The target was a YwqK family antitoxin from Pseudonocardiaceae: MLRVQEDDLEWDDNNLPSYQGEPFTGESVETTNDGRLLSLTTYVDGLDEGPFRVWSGDGVLVVEGTSRRGRAVGVSREWYPSGAPKIEREYSEQGELLRYRSWDEDGTVTEDYVRPSGG

The starting design was a 90-residue minibinder: DKKFYFYSKEEKYDDFRIGVQIRQTKGGRLQAKVIADRPGGTRLVFHAFPRPKKDDDDDDDEDEFLEIAEEVAEEIVEEAKERIKKARKR

Folding the sequences together gives this model.
């Protein structure tokens, strides 16, 4: 899969990326000067598709999730710089928020929302 | 190495949760990702590329980043609210 630096992408009026004149398919990354990843976003035909991740400068994963056709799907997570969980979201395939949880840094749940069943 | 900063904010608006994630890249620009979602409903996702504060000093510290990121996030949240209003009137 093609991997490019985010600064090499061109962005249209809808904030969709192109590369060398074509809607971008591949991985877009940002790196430190010594080559460590700071962000990774995956695209197909200019739409978010596949994994995305963000790290701190210290190498701690602070955001991860998955997209399909421009929408987050499945489970996404955010962490404190300490590595402790901060936020977890669960999405349906249609992009509906099914569950939202948050914690303080000590690990205490501060919110736990579950979508009511009610078909 | 230690010049990478990250800020995130969650704000509720009606039945939406608006999440804004802001990072400072090695090029000195601010990058933002915005997710607005609601229980059982359509979500809105967009990227925003706010400009850095006008400043020719390249010595970035965390407190300055956080102050700028908070101001930028407030602007982005207001834009997200406007997009939500448009989507609900459809």
């Amino acid at each position: 899969m093609l991997r490019v630096q985010e600064d090499d992408l061109e962005w249209d009026d809808n904030n969709l990326p192109s590369y060398q004149g074509e809607p971008f398919t591949g991985e877009s990354v940002e790196t430190t000067n010594d080559g460590r990843l700071l962000s990774l976003t995956t695209y197909v035909d200019g739409l978010d598709e596949g994994p995305f991740r963000v790290w701190s400068g210290d190498g701690v994963l602070v955001v991860e999730g998955t997209s399909r056709r421009g929408r987050a799907v499945g489970v996404s997570r955010e962490w404190y710089p300490s590595g402790a969980p901060k936020i977890e979201r669960e999405y349906s395939e249609q992009g509906e928020l099914l569950r939202y949880r948050s914690w303080d840094e000590d690990g205490t749940v501060t919110e736990d929302y579950v979508r009511p069943s009610g078909g | 190495d230690k010049k990478f900063y990250f800020y995130s904010k969650e704000e509720k608006y009606d039945d939406f949760r608006i999440g804004v994630q802001i990072r400072q890249t090695k090029g000195g620009r601010l990058q933002a990702k915005v997710i607005a979602d609601r229980p059982g409903g359509t979500r809105l996702v967009f990227h925003a590329f706010p400009r850095p504060k006008k400043d020719d000093d390249d010595d970035d510290d965390e407190d300055e980043f956080l102050e700028i990121a908070e101001e930028v996030a407030e602007e982005i949240v207001e834009e997200a609210k406007e997009r939500i209003k448009k989507a609900r009137k459809r």

The site lay mainly across the target's strands, where hydrophobic residues (Leu38, Val54, Val62, Val63, Tyr91) sat among charged ones (Glu30, Glu78, Arg89, Glu111). Three binder strands and their neighboring loops faced this surface. All structures and binding effects described here were computed, not measured. Each candidate was compared with the parent sequence, the best design up to that point.

## Candidate 1: Asp1→His and His47→Pro

Binder Asp1 lay near the like-charged target Asp34, and the backbone of His47 hydrogen-bonded to target Asn15. The predicted binding call was no change, so the parent stayed. Neither new residue held a steady contact, but binder Ala48 now met target Asn15, perhaps compensating.

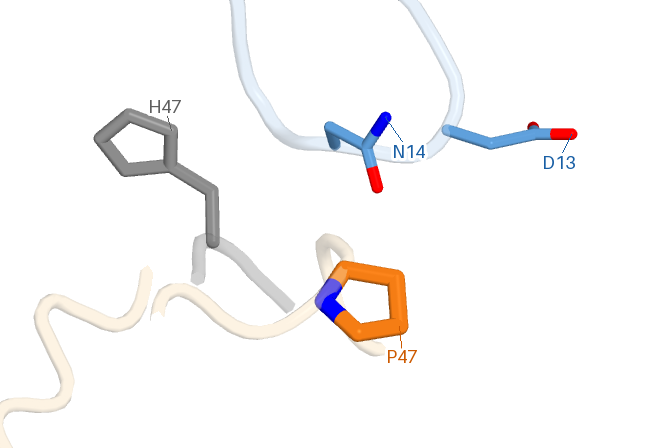
His47→Pro near target Asp13 and Asn14, with the old binder laid onto the new pose (old side chain gray, new orange, target blue). Each close-up shows one of several predicted models, with close polar atoms joined by dashes; the text follows the consensus of the predictions, so the two can differ.

## Candidate 2: Arg17→Glu and Gln21→Asn

On the binder's second strand, Arg17 rested against target Tyr100 and paired with Glu111, while Gln21 touched target Val63. The mutant was expected to bind less avidly than the parent and was dropped. It could not be placed reliably on the target. Putting an acid opposite Glu111 was a plausible cause, although the shorter Asn21 may have contributed.

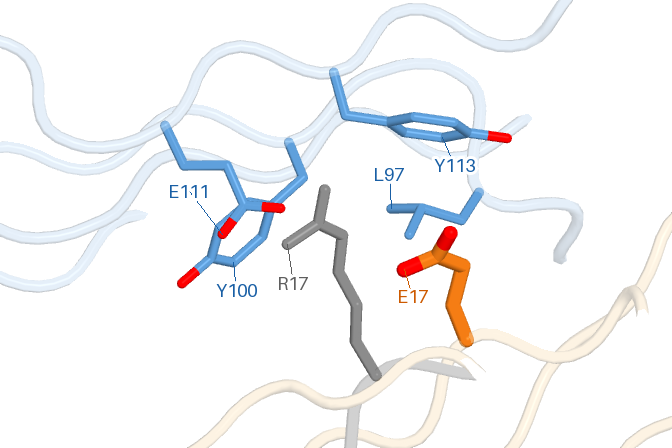
Arg17→Glu beside target Tyr100 and Glu111.

## Candidate 3: Phe4→His and Ile35→Lys

The binder's loop residue Phe4 lay against target Leu38, Val54, Trp55 and Ser56, while Ile35, on the third strand, grazed target Tyr91. The mutant showed parity with the parent in predicted affinity and was not kept. His4 retained only Leu38, but Lys35 reached target Phe52 and binder Asp1 bonded to target Asn33, possibly offsetting the loss.

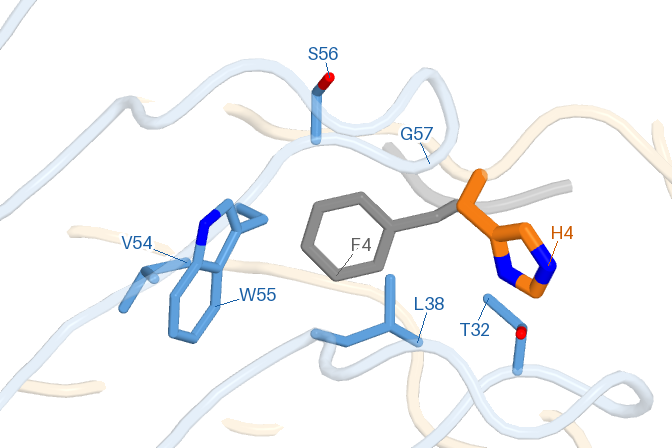
Phe4→His among target Leu38, Val54, Trp55 and Ser56.

## Candidate 4: Phe6→Asn

Phe6, on the binder's first strand, covered target Val62 and Val63. Set against the parent, the variant was inferior in modelled binding and was rejected. No dependable binding arrangement emerged. A small polar amide was probably a poor substitute for an aromatic ring over two valines.

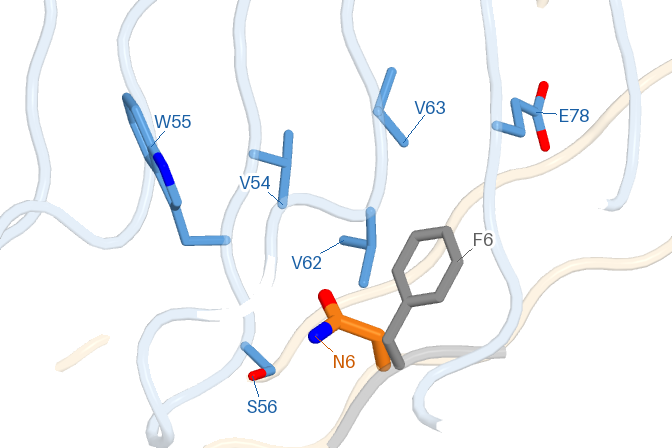
Phe6→Asn beside target Val62 and Val63.

## Candidate 5: Phe4→Leu and Arg23→Glu

Binder Phe4 occupied the target patch around Leu38, and second-strand Arg23 formed salt bridges with target Glu6 and Glu30. The computed call was a loss, and the parent stood. The mutant's position on the target was uncertain. Reversing a charge that faced two acids seemed the likelier cause, though neither mutation was tested alone.

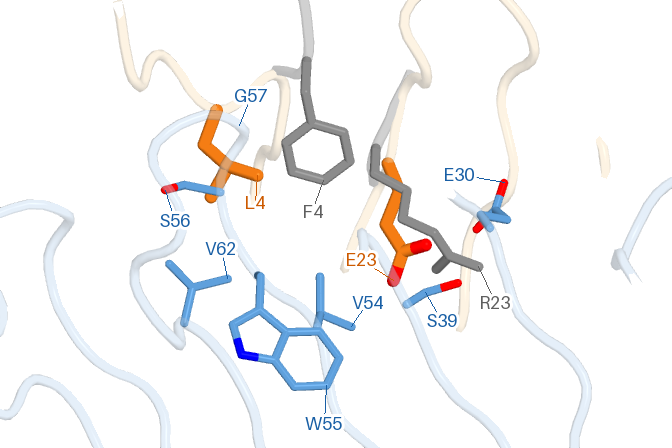
Phe4→Leu and Arg23→Glu near target Glu30, Val54 and Trp55, with the variant laid onto the earlier pose.

## Candidate 6: Asp1→Ser and Lys2→Val

At the binder's N terminus, Asp1 sat near target Asp34 and Lys2 brushed target Asp58. The mutant was predicted to bind about as avidly as the parent, which was retained. Ser1 found no lasting partner and Val2 only skimmed target Gly57, so little appeared to be lost or gained.

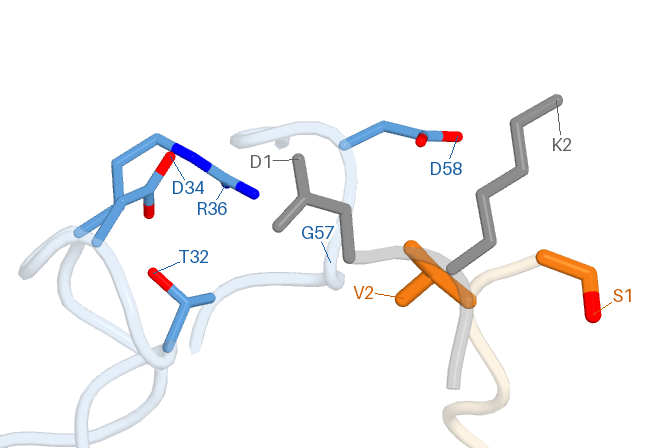
Asp1→Ser and Lys2→Val near target Asp34, Gly57 and Asp58.

## Candidate 7: Lys12→Phe

Lys12, on the binder's first strand, formed a salt bridge with target Glu111. The mutation brought a loss in predicted affinity and was discarded. The complex could not be modelled with confidence. Phenylalanine could not pair with the acid, suggesting that the charge mattered here.

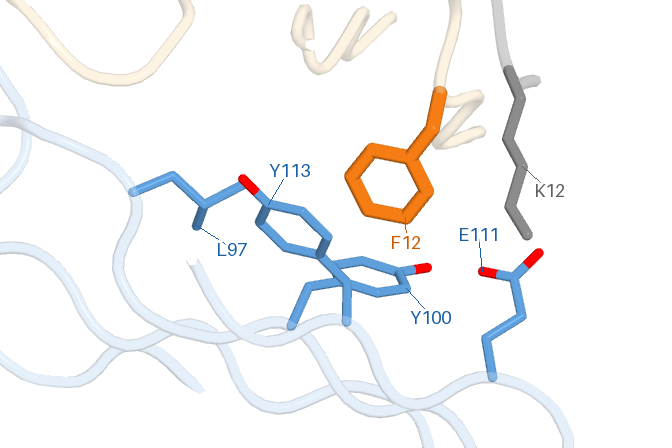
Lys12→Phe near target Tyr100, Glu111 and Tyr113.

## Candidate 8: Arg38→Lys

The binder's loop residue Arg38 made only glancing contact with target Leu97. The variant was indistinguishable from the parent in computed binding and was set aside. Lys38 had no steady partner, consistent with a peripheral position.

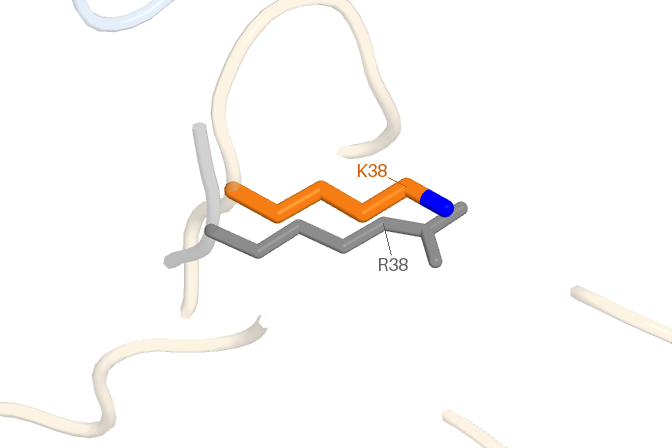
Arg38→Lys, with no target residue close enough to be drawn.

## Candidate 9: Lys33→Arg and Arg43→Glu

Lys33, on the binder's third strand, lightly touched target Asp48 and Phe52. In the following loop, Arg43 leaned on target Tyr91 and bonded to the backbone of Ala72. The predicted call was a gain, and this became the parent sequence.

Arg33 formed a salt bridge with Asp48 and lay against Phe52, as suits a flat, charged guanidinium group. Glu43 kept the Ala72 bond and met target Arg71, where an acid was plausibly more welcome than another arginine. Either mutation could have supplied the benefit.

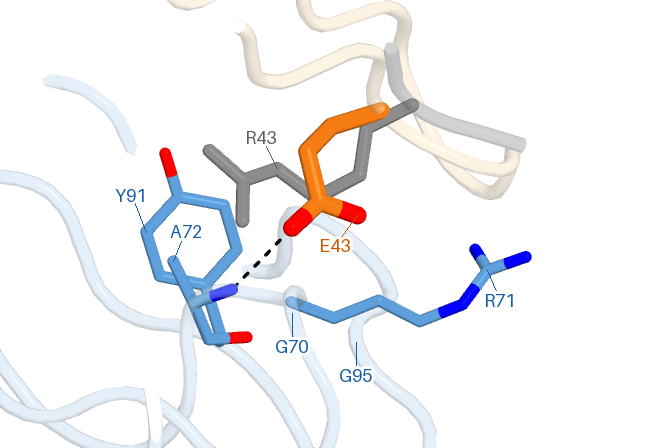
Arg43→Glu beside target Arg71, Ala72 and Tyr91.

## Candidate 10: His47→Lys, Ala48→Pro and Phe49→Leu

In the parent, binder His47 contacted target Trp11 and Tyr43 and made a backbone hydrogen bond to Asn15. Its loop neighbors Ala48 and Phe49 grazed target Asn15 and rested on target Trp11, respectively. The triple mutant was expected to bind more avidly and replaced the parent.

Lys47 lay along Asn15 and paired with target Asp48, Pro48 took over the backbone bond, and Leu49 met target Asp13 and Asn14. The added salt bridge and a stiffer loop may have helped, even though binder Glu43 lost its contacts.

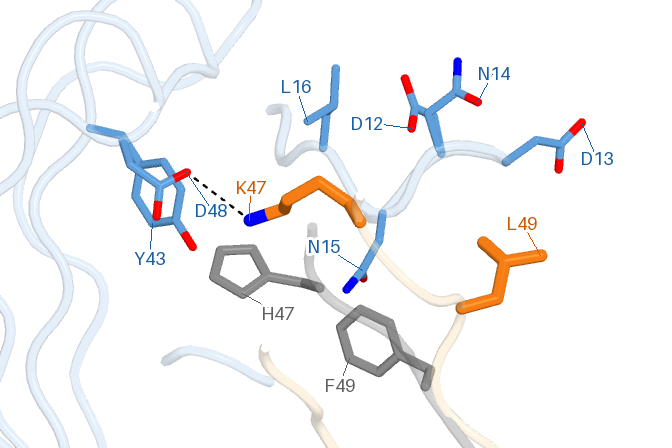
His47→Lys and Phe49→Leu near target Asp13, Asn14, Asn15 and Asp48.

## Candidate 11: Lys2→Asn

Binder Lys2 had no stable target contact in this parent. The mutant showed a gain in predicted affinity and was carried forward. Asn2 had no stable partner either, and two contacts elsewhere disappeared, so the contacts did not explain the result.

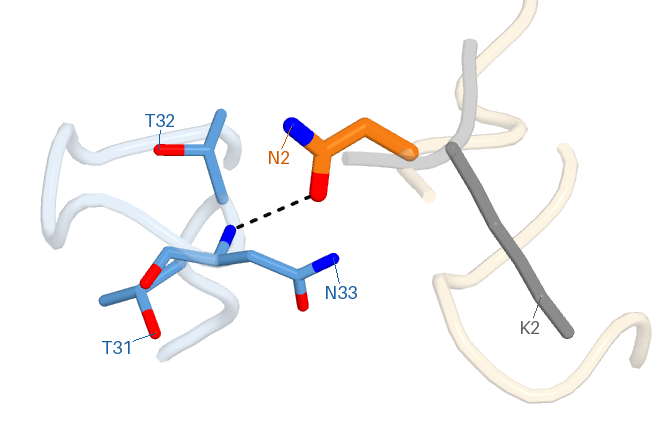
Lys2→Asn near target Thr31, Thr32 and Asn33.

## Candidate 12: Gly27→Lys, Gln31→Phe and Thr42→Pro

The backbone of binder Gly27 bonded to target Asp7, third-strand Gln31 bonded to target Asn15, and Thr42 brushed target Gly95 and Glu96. The variant's modelled binding was inferior, so the parent remained.

Lys27 merely touched Asp7, Phe31 lay against target Glu6 and Trp11, and Pro42 made no steady contact. Both hydrogen bonds were gone, as was the salt bridge from binder Arg23 to target Glu30. These polar losses may have outweighed the new packing.

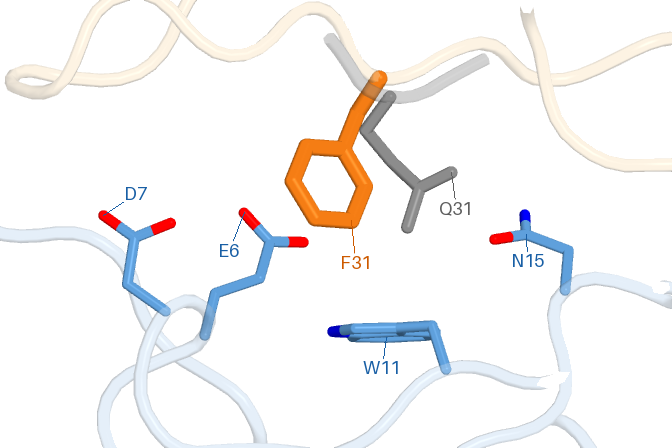
Gln31→Phe among target Glu6, Trp11 and Asn15.

## Candidate 13: Phe4→Gly and Thr25→Ser

Binder Phe4 now contacted target Leu38 and Val54, while second-strand Thr25 bonded to target Asp7 and touched Glu30. The computed call was a gain, and the mutant became the parent.

Gly4 made a backbone-to-backbone hydrogen bond with target Gly57, whereas Ser25 only grazed target Glu6 and Glu30. Binder Asp7 contacts were not the gain here; instead, binder Asn2 now bonded to Glu30 and settled against Leu38. Removing the ring may have let the N terminus lie closer, though the two mutations were not separated.

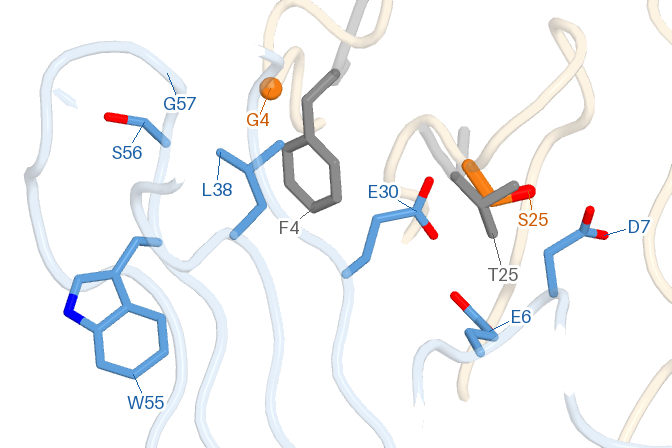
Phe4→Gly and Thr25→Ser near target Asp7, Glu30, Leu38 and Gly57.

## Candidate 14: Gln31→Phe

In this parent, binder Gln31 only skimmed target Glu6 and Asn15. The mutant was predicted to bind about as avidly and was not adopted. Phe31 again met target Glu6 and Trp11, but binder Pro48 lost its bond to Asn15, perhaps cancelling the benefit. This hinted that Phe31 alone had not caused the loss in candidate 12, although the parents differed.

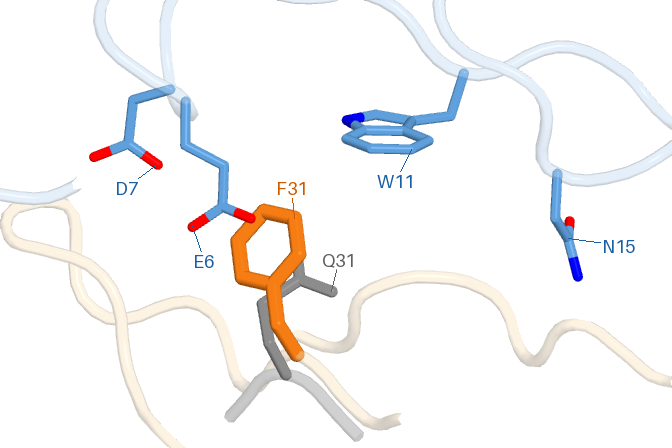
Gln31→Phe beside target Glu6, Trp11 and Asn15.

## Candidate 15: Lys12→Arg and Ile35→Tyr

Binder Lys12 paired with target Glu111, and Ile35 now rested against target Arg89. The mutant showed a large loss in predicted affinity and was rejected.

Arg12 preserved the salt bridge, but Tyr35 left Arg89 and scarcely reached target Phe52 and Tyr91. Binder Val45 and Leu49 also lost contacts. Since position 35 had earlier tolerated a flexible lysine, a poorly fitting rigid ring was the likelier cause, though Arg12 was not excluded.

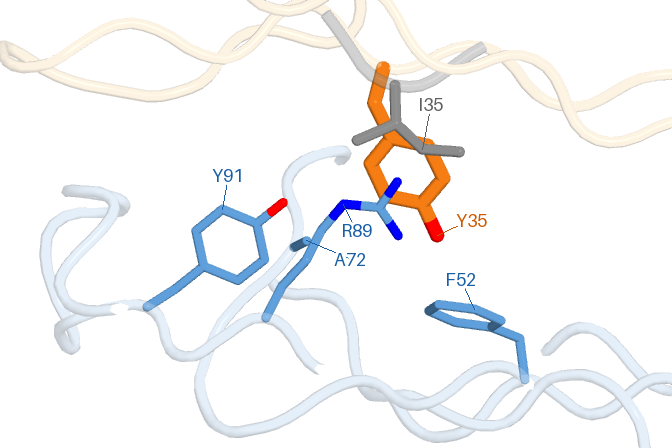
Ile35→Tyr among target Phe52, Arg89 and Tyr91.

## Candidate 16: Lys3→Glu

Lys3, in the binder's N-terminal loop, brushed target Gly57. The variant was far inferior in modelled binding, and the parent was kept. Glu3 lightly touched target Leu38 and Gly57, while binder Asn2 lost its bond to target Glu30. Repulsion from nearby target Asp58 may have disturbed the loop.

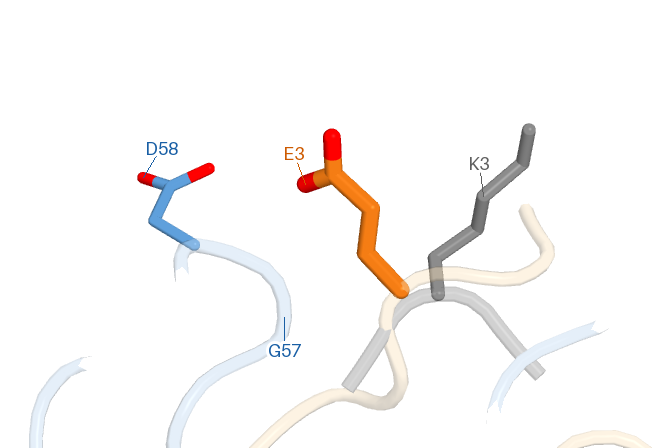
Lys3→Glu near target Gly57 and Asp58.

## The final design and the target's preferences

The best design was candidate 13, which also carried the mutations of candidates 9, 10 and 11: DNKGYFYSKEEKYDDFRIGVQIRQSKGGRLQARVIADRPGGTELVFKPLPRPKKDDDDDDDEDEFLEIAEEVAEEIVEEAKERIKKARKR

Its interface was modelled with confidence, and it was predicted to bind far better than the starting design.

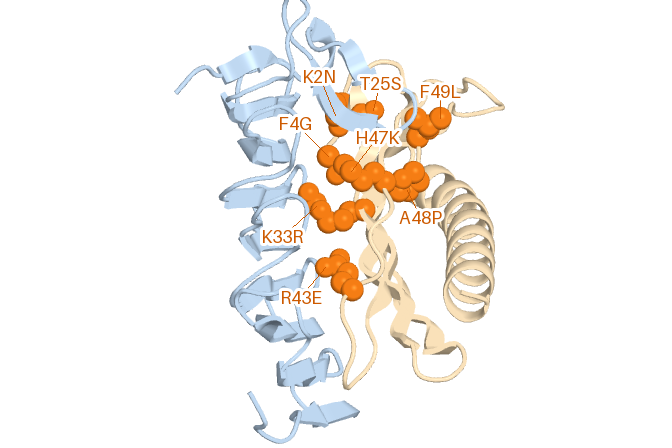
The final complex, with the target pale blue, the binder pale orange and side chains that differ from the start as orange spheres.

The predictions favored a hydrophobic anchor surrounded by matched charges. Binder Phe6 covered target Val62 and Val63, while positive side chains faced the target's acids: Lys12 and Arg17 at Glu111, Arg23 at Glu6, and Lys47 at Asp48. On the third strand, Arg33 lay against target Phe52 and Ile35 against Arg89. Binder Ser8 and Asp37, never varied, supplied polar bonds to target Glu78 and Lys86, and to Arg89 and Tyr91, respectively.

In the loops, the models favored binder Asn2 and Gly4 near target Glu30 and Gly57, Glu43 near Arg71, and Pro48 and Leu49 near Asn15, though most of these arrived in combinations. They disfavored a small polar residue at binder position 6, phenylalanine at 12 and an acid at 3. On less direct evidence, they also argued against acids at 17 and 23 and tyrosine at 35.